Nanobody design against a STAS-like domain

An arginine on a loop of the target sat in a cradle of aromatic and polar nanobody side chains in the starting model. It marked one side of a site spanning helices and strands of a STAS-like domain-containing protein from Alphaproteobacteria. All structures and outcomes described here came from prediction, and none from experiment.

Target sequence: MVITVLDHVPHCYTPQDGTVILALLRPAFARGQRITLSFSGVSDVPSSFINASLVPFVQAYGADWVKAHLVLTGVTRQVADMVRRCFANAERILEAA

Starting nanobody: QVQLVESGGGLVQAGGSLRLSCAASGFTVSSNNMWWYRQAPGKEREWVAAISLFWDDTWYADSVKGRFTISRDNAKNTVYLQMNSLKPEDTAVYYCNVLVALNPYSDKDYWGQGTQVTVSA

Backbone model:
């Protein structure tokens, strides 16, 4: 199943944009399903968007599970780096807790 | 056409080891995410291991972490699952899986036929 980000939000600028994406992913992940999330057409994202859309799943399921069940496509270098940075930060916080 | 063929299953005593192979054709294993799943009788299929291109790393279900290793041989276009310290609860049919992008808006899962692993006490 492919979810294209720009089919559901006009931009990836805000935490509010991120919560729309979170809400789409949540029921599928609760059923243990793998999802392809496409960033086609998105040049860049701020950390606030990634932290609102994806990082809550790292907290809920652990980083390994999310990395195995979230397939990212259509990412620019900036989007890819931001996702990696936000996940690394979330993992570090979980380890310190 | 995409094809996955698992082999290497069998009967093994608890504590033993097996190496499963997944021979791939119709795509290159080096350019795709690859997964192993398993399904025990009367249970839902569950994730075991993954190779991720995006993360450039491998991931494991908690139940197998430290005992199983997913790897690939790009020259042979083959993915492996090395299973050590096997337990009776590892008894299942093991499936190799690839997700292939058909276009920017759709992808398709391909599954092998599965290989039976039986771990006796």
């Amino acid at each position: 199943m492919v979810i294209t980000v720009l089919d559901h939000v006009p931009h990836c600028y805000t935490p509010q944009d991120g919560t729309v994406i979170l809400a789409l992913l949540r029921p599928a992940f609760a059923r243990g399903q793998r999802i392809t999330l496409s960033f086609s057409g998105v040049s860049d994202v701020p950390s606030s968007f990634i932290n609102a859309s994806l990082v809550p799943f790292v907290q809920a399921y652990g980083a390994d599970w999310v990395k195995a069940h979230l397939v990212l496509t259509g990412v620019t270098r900036q989007v890819a780096d931001m996702v990696r940075r936000c996940f690394a930060n979330a993992e570090r916080i979980l380890e310190a807790a | 056409q995409v094809q996955l063929v698992e082999s290497g299953g069998g009967l093994v005593q608890a504590g033993g080891s097996l190496r499963l192979s997944c021979a791939a054709s119709g795509f290159t294993v080096s350019s795709n995410n690859m997964w192993w799943y398993r399904q025990a009788p009367g249970k839902e299929r569950e994730w075991v291991a993954a190779i991720s291109l995006f993360w450039d790393d491998t991931w494991y279900a908690d139940s197998v972490k430290g005992r199983f290793t997913i790897s690939r041989d790009n020259a042979k276009n083959t993915v492996y699952l090395q299973m050590n310290s096997l337990k009776p609860e590892d008894t299942a049919v093991y499936y190799c899986n690839v997700l292939v992008a058909l276009n920017p808006y759709s992808d398709k899962d391909y599954w092998g036929q599965g290989t039976q692993v039986t771990v006796s006490a």

Residues are numbered sequentially along each chain, without an antibody numbering scheme. The target's arginine, R34, was met by the binder's W35, Y37, N97 and D109. The binder's F54, W55 and W59 in CDR2, with framework W47, lay against the target's helices, while CDR3 reached over its strands. Each mutant was made from, and compared with, the incumbent, the best design up to that point.

1. F54->Q, in the binder's CDR2, had a strongly negative predicted effect. The phenyl ring had rested among target L72, A80, V83 and R84, while its backbone hydrogen-bonded to R84. With glutamine, the complex could not be modelled reliably. A flexible amide was probably a poor substitute for a ring in this largely nonpolar pocket.

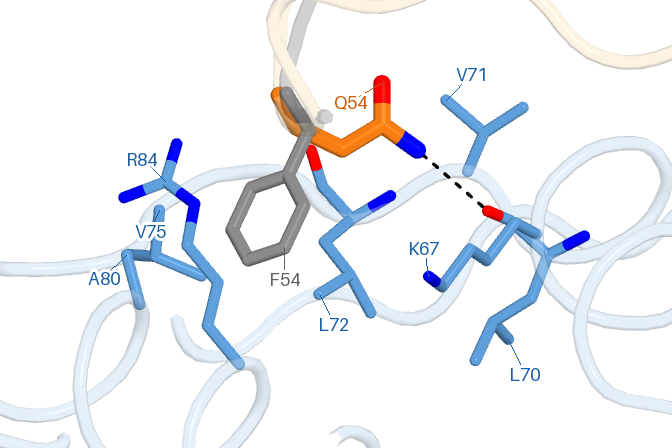
F54->Q near target L72, A80 and R84, with the old side chain gray, the new one orange and target residues blue. The close-ups each come from a single predicted structure, whose polar contacts are dashed; the discussion ignores those that don't recur across predictions.

2. For W35->T, in CDR1, the predicted effect was heavily negative. The tryptophan had lain against target R34 and V71 and donated a hydrogen bond to the backbone of A68. Threonine is likely too short to span those residues, and the mutant had no dependable placement.

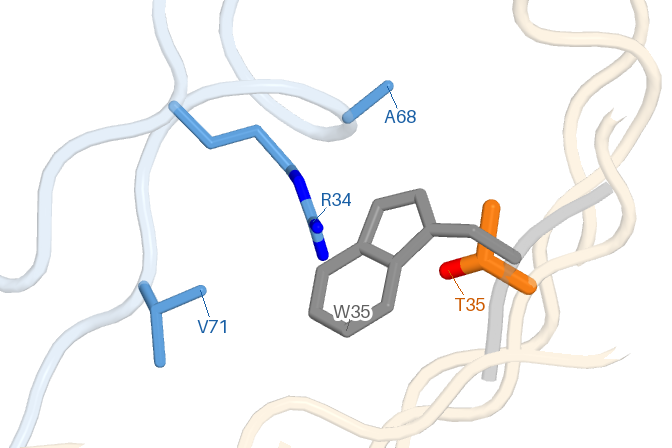
W35->T beside target R34, A68 and V71.

3. W35->L and F54->R were combined with the CDR3 swaps N97->G and Y105->F, and the predicted effect was severely negative. Both interface rings at 35 and 54 were gone, as was the amide that bonded to target R34; Y105 had only grazed target V2 and T4. An arginine near target R84 may also have been repelled, but the docking was uncertain and no one swap could be blamed.

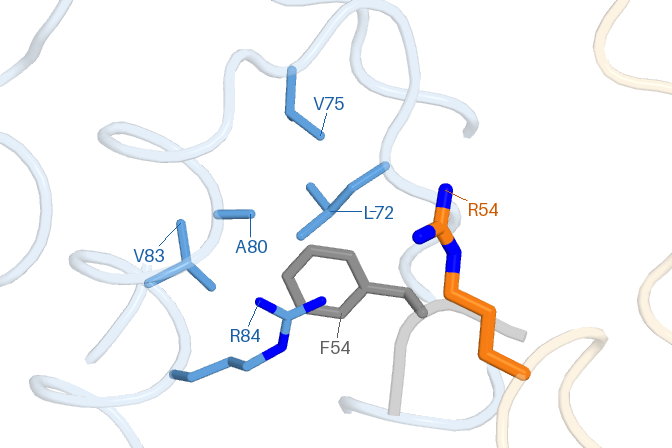
F54->R, laid onto the earlier design's pose, near target L72, V83 and R84.

4. The swap W35->Q gave a large negative predicted effect. Glutamine can donate a hydrogen bond, as the indole did to target A68, yet no trustworthy complex emerged. This suggested that the ring's broad contact with target R34 and V71 mattered too.

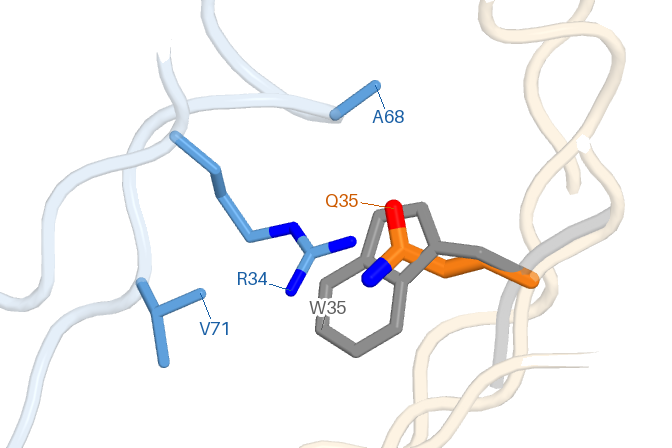
W35->Q, laid onto the earlier design's pose, with target R34, A68 and V71.

5. This mutant carried W35->Y, A50->W in CDR2, and N97->W and D109->E in CDR3. Its predicted effect was sharply negative. A50 had sat against target A68, and N97 and D109 had held target R34 by a hydrogen bond and a salt bridge. The added tryptophans may have crowded the interface, though the unresolved docking left that untested.

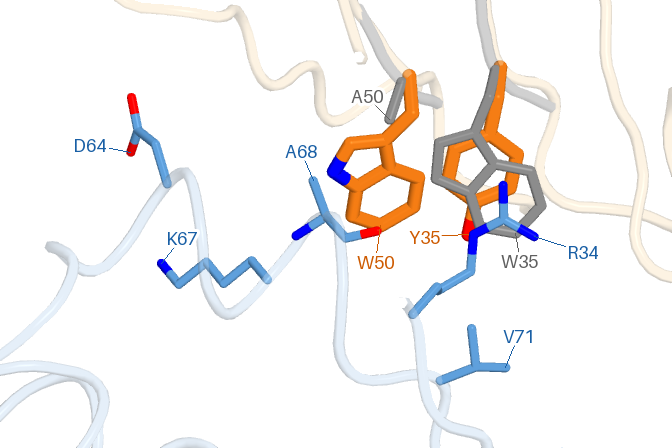
W35->Y and A50->W, laid onto the earlier design's pose, near target R34, K67, A68 and V71.

6. With F54->Y, the predicted effect was negative by a wide margin. The tyrosine kept contact with target L72 and A80, reached V75, bonded to the backbone of A80 and preserved the backbone bond to R84. It lost side-chain packing with V83 and R84. Fitting the hydroxyl may have shifted the ring, at a cost the new hydrogen bond did not repay.

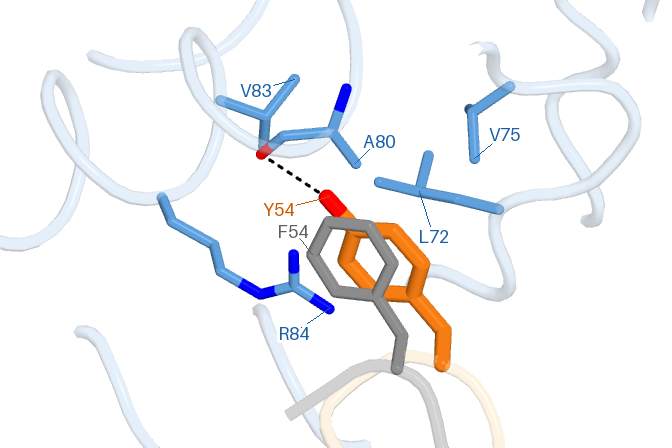
F54->Y among target L72, V75, A80, V83 and R84.

7. F54->N produced a strongly negative predicted effect. The model could no longer settle on a binding position. As with glutamine, an amide presumably could not reproduce the ring's nonpolar contact with target L72, A80 and V83.

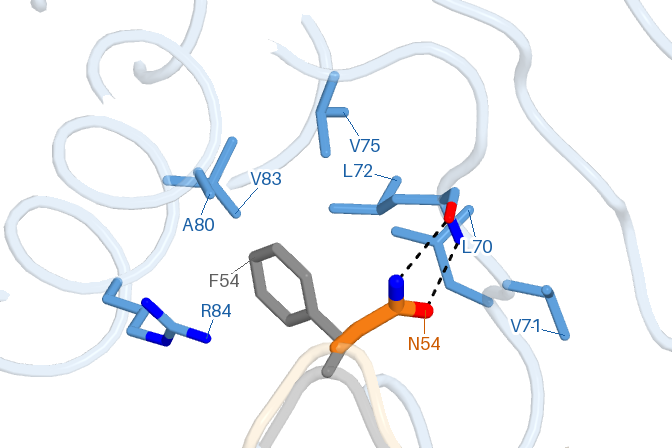
F54->N near target L72, A80, V83 and R84.

8. The predicted effect of F54->S was plainly negative, though milder than the earlier swaps here. Serine touched target L72, bonded to its backbone and kept the backbone bond to R84, while binder W55 gained a bond to the backbone of target L70. These polar contacts may have partly offset the lost packing with A80, V83 and R84.

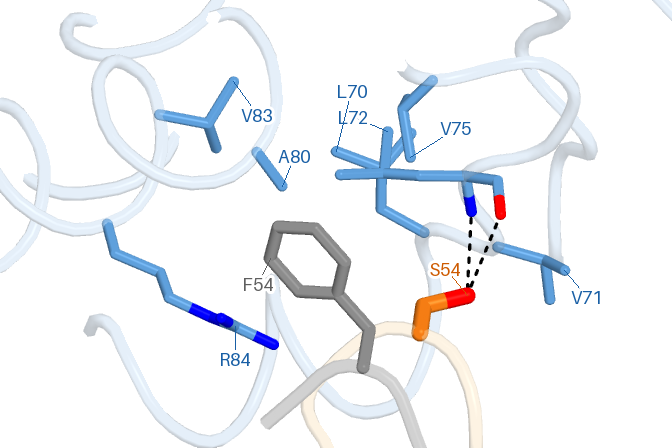
F54->S beside target L70, L72 and R84.

9. F54->G came with L99->Y, Y105->F and D109->N in CDR3, for a heavily negative predicted effect. Glycine left nothing to fill the target's L72 pocket, asparagine removed the charge that paired with R34, and tyrosine added bulk where leucine had met V71. Any of these could have contributed to the lack of a credible complex.

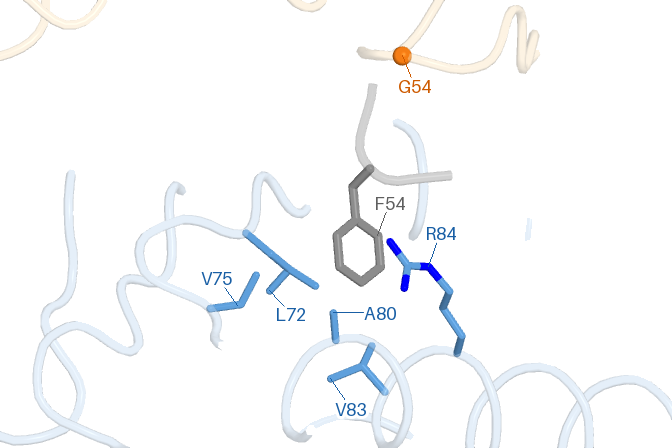
F54->G, laid onto the earlier design's pose, near target L72, A80 and V83.

10. Together, S52->A and F54->L in CDR2 and N97->A and D107->A in CDR3 had a severely negative predicted effect. S52 had only brushed target K67, but N97 and D107 had hydrogen-bonded to target R34 and T36, which alanine side chains cannot do. The binder's placement became unreliable, and whether leucine alone could serve at 54 stayed open.

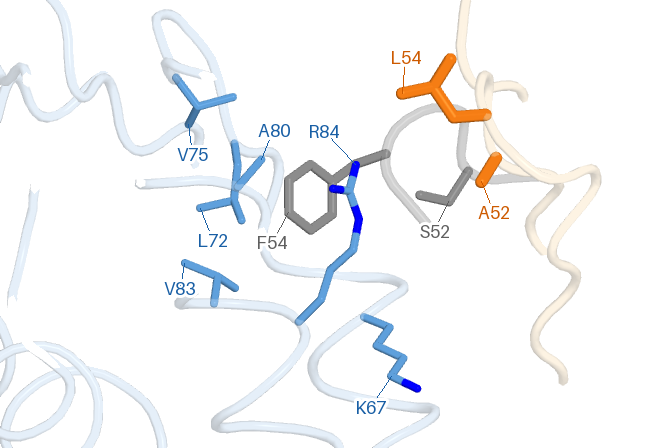
F54->L and S52->A, laid onto the earlier design's pose, near target K67, L72 and V83.

11. F54->Y was joined by the CDR3 swaps L99->G, P104->G and D107->E. The predicted effect was negative and large, and the docking was indeterminate. Tyrosine had already been costly alone. Here the side chain meeting target V71 was also removed, the acid bonding to T36 was lengthened, and a proline skimming V2 and S38 was lost, possibly loosening the loop.

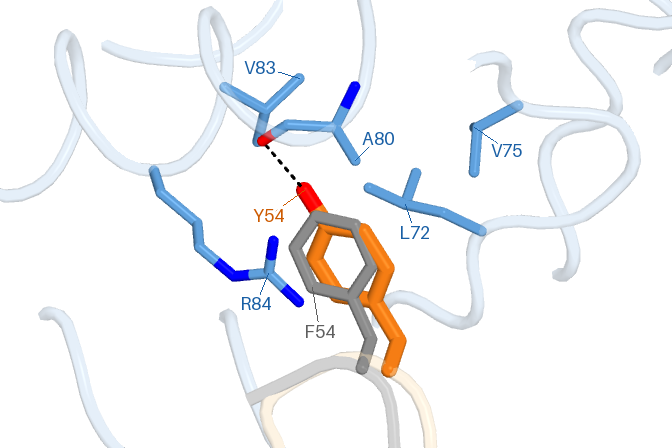
F54->Y with target L72, V75, A80, V83 and R84.

12. For W35->V, the predicted effect came out strongly negative. Valine is nonpolar, but it has neither the reach of the indole across target R34 and V71 nor a donor for the backbone of A68. No convincing complex formed, suggesting that hydrophobicity alone was insufficient here.

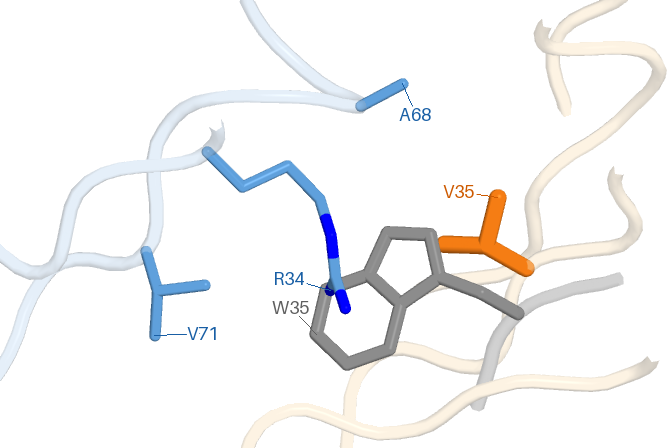
W35->V near target R34, A68 and V71.

13. A101->I, in CDR3, had a strongly positive predicted effect, and the mutant became the incumbent. Alanine had made no lasting target contact, and isoleucine only lightly touched T36, V71 and T73. Further along the loop, the backbone of binder P104 bonded to target T4, Y105 settled against T4, and D107 met M1. The branched side chain may have helped seat CDR3 on the strands, since its own contacts seemed too slight to explain the gain.

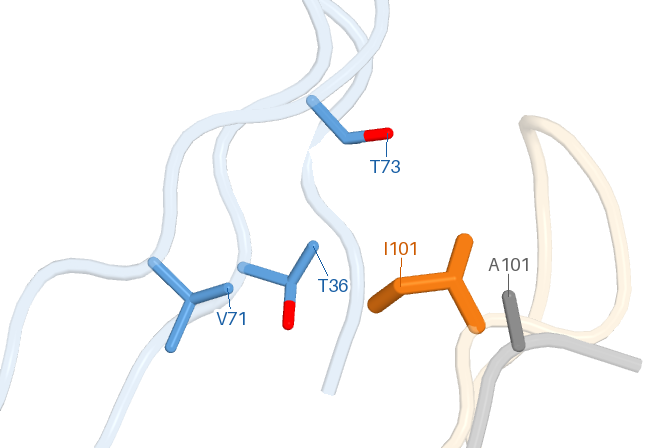
A101->I beside target T36, V71 and T73.

14. T58->S in CDR2 accompanied Y105->N, S106->R and K108->E in CDR3. The predicted effect was clearly positive, and all these swaps passed into the new incumbent. N105 kept contact with target T4 and added hydrogen bonds to T4 and S38. Binder P104 traded its backbone bond to T4 for bonds to S38 and T73 and leaned on G74, while D107 left M1. Positions 58 and 108 stayed clear of the target, and 106 still only skimmed V2. An amide plausibly suited these hydroxyl-bearing strands, but its contribution was not isolated.

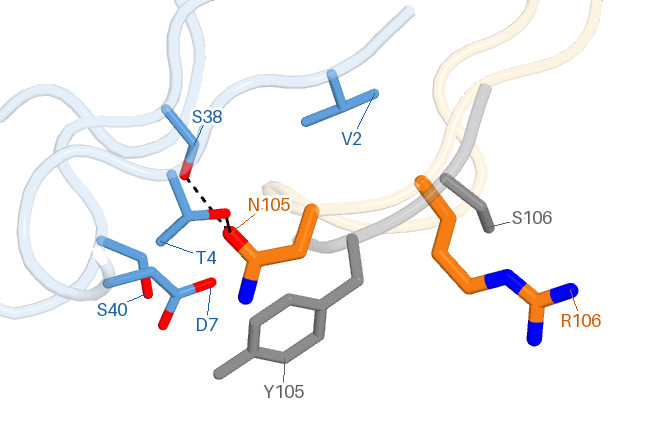
Y105->N and S106->R near target V2, T4, D7, S38 and S40.

15. A50->N, F54->D, N97->L and I101->T together brought a large negative predicted effect. N50 sat closer against target A68, and binder W55 bonded to the backbone of K67. D54 bonded to the backbone of L72 and kept the backbone bond to R84, but lost the ring's packing. L97 gave up the hydrogen bond to R34, and T101 loosened the contact that isoleucine by now made with T73. Polar gains again seemed unable to cover the losses, though the swaps could not be separated.

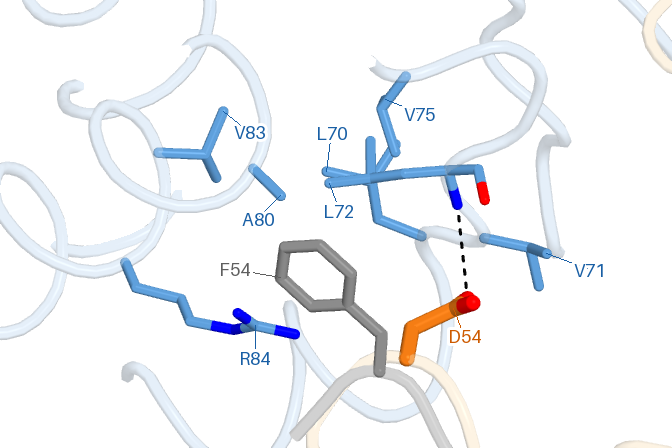
F54->D near target L70, L72, A80 and R84.

16. I101->V was about neutral in its predicted effect, so the incumbent kept isoleucine. Valine still rested on target T73, and binder P104 gained packing there too. Either branched nonpolar side chain appeared adequate for this spot.

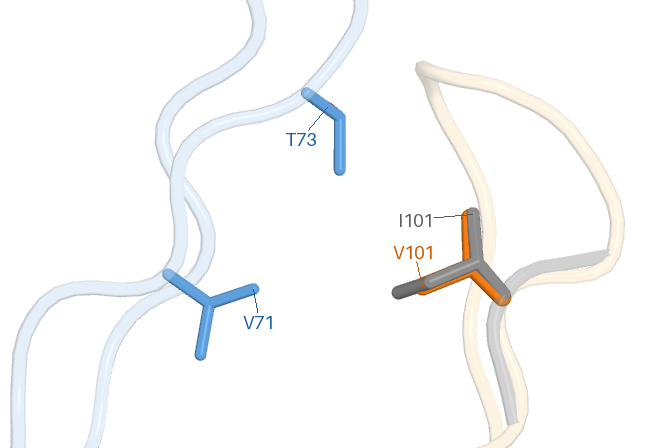
I101->V beside target V71 and T73.

17. The set W35->Y, P104->V, R106->K and D107->G left the prediction essentially unchanged and was not kept. Y35 stayed against target R34 but lost V71 and the bond to A68. V104 retained the backbone bonds to S38 and T73 and the contact with G74, and added S40. G107 lost the bond to T36 and most contact with V2, K106 remained marginal, and binder N105 no longer packed against T4. A smaller aromatic at 35 was thus tolerated in this setting, although gains and losses may have cancelled.

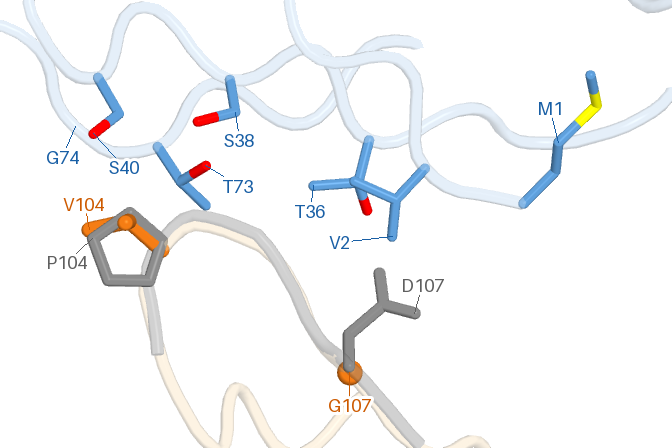
P104->V and D107->G near target V2, T36, S38, S40, T73 and G74.

18. With L99->P, in CDR3, the predicted effect was steeply negative. Leucine had covered target V71, whereas proline touched R34 instead. Losing that nonpolar contact probably hurt, and proline's constrained backbone may also have distorted the start of the loop.

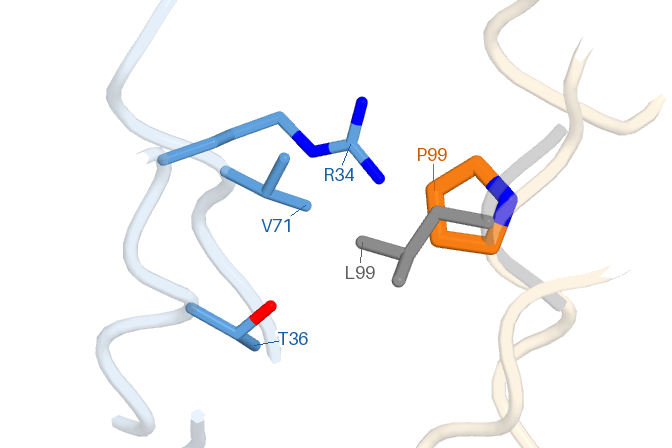
L99->P near target R34, T36 and V71.

19. N33->K, in CDR1, had a strongly negative predicted effect. Asparagine had only grazed target V71, while lysine hydrogen-bonded to the backbones of K67 and L70. Those contacts did not explain the result. One possibility was the cost of burying a positive charge close to target K67.

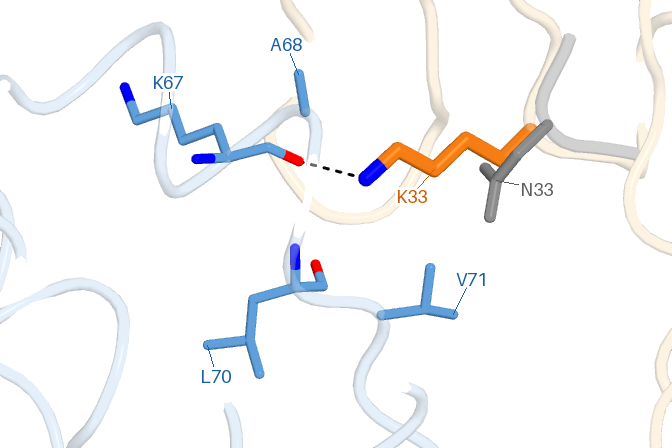
N33->K near target K67, A68, L70 and V71.

The best design overall was mutant 14, which carried T58->S, A101->I, Y105->N, S106->R and K108->E. It was predicted to be far better than the start, with a confidently modelled interface.

Final nanobody: QVQLVESGGGLVQAGGSLRLSCAASGFTVSSNNMWWYRQAPGKEREWVAAISLFWDDSWYADSVKGRFTISRDNAKNTVYLQMNSLKPEDTAVYYCNVLVILNPNRDEDYWGQGTQVTVSA

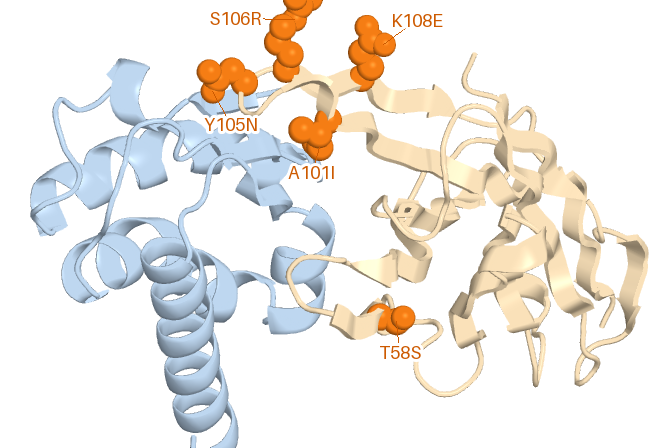
The final complex, with the target pale blue, the binder pale orange and side chains differing from the start as orange spheres.

The predictions favored a binder with phenylalanine at 54, in the pocket of target L72, A80, V83 and R84, and a large aromatic at 35 against target R34. Tryptophan at 35 also reached V71 and A68, and tyrosine held up only in one combination. Leucine at 99 covered target V71. Binder Y37, N97 and D109 supplied polar partners for R34, W47, W55 and W59 lay along the helices, and K65 paired with target D64, though none of these was tested singly.

The gains came with changes mainly in CDR3, along the target's strands. There the models favored isoleucine or valine at 101 beside T73, a backbone at 104 able to bond to S38 and T73 and, less certainly, asparagine at 105 facing T4 and S38. They disfavored polar side chains at 54, even tyrosine, as well as small or non-aromatic residues at 35, proline at 99 and lysine at 33. New hydrogen bonds did not rescue the predicted binding when the ring's packing at 54 was lost.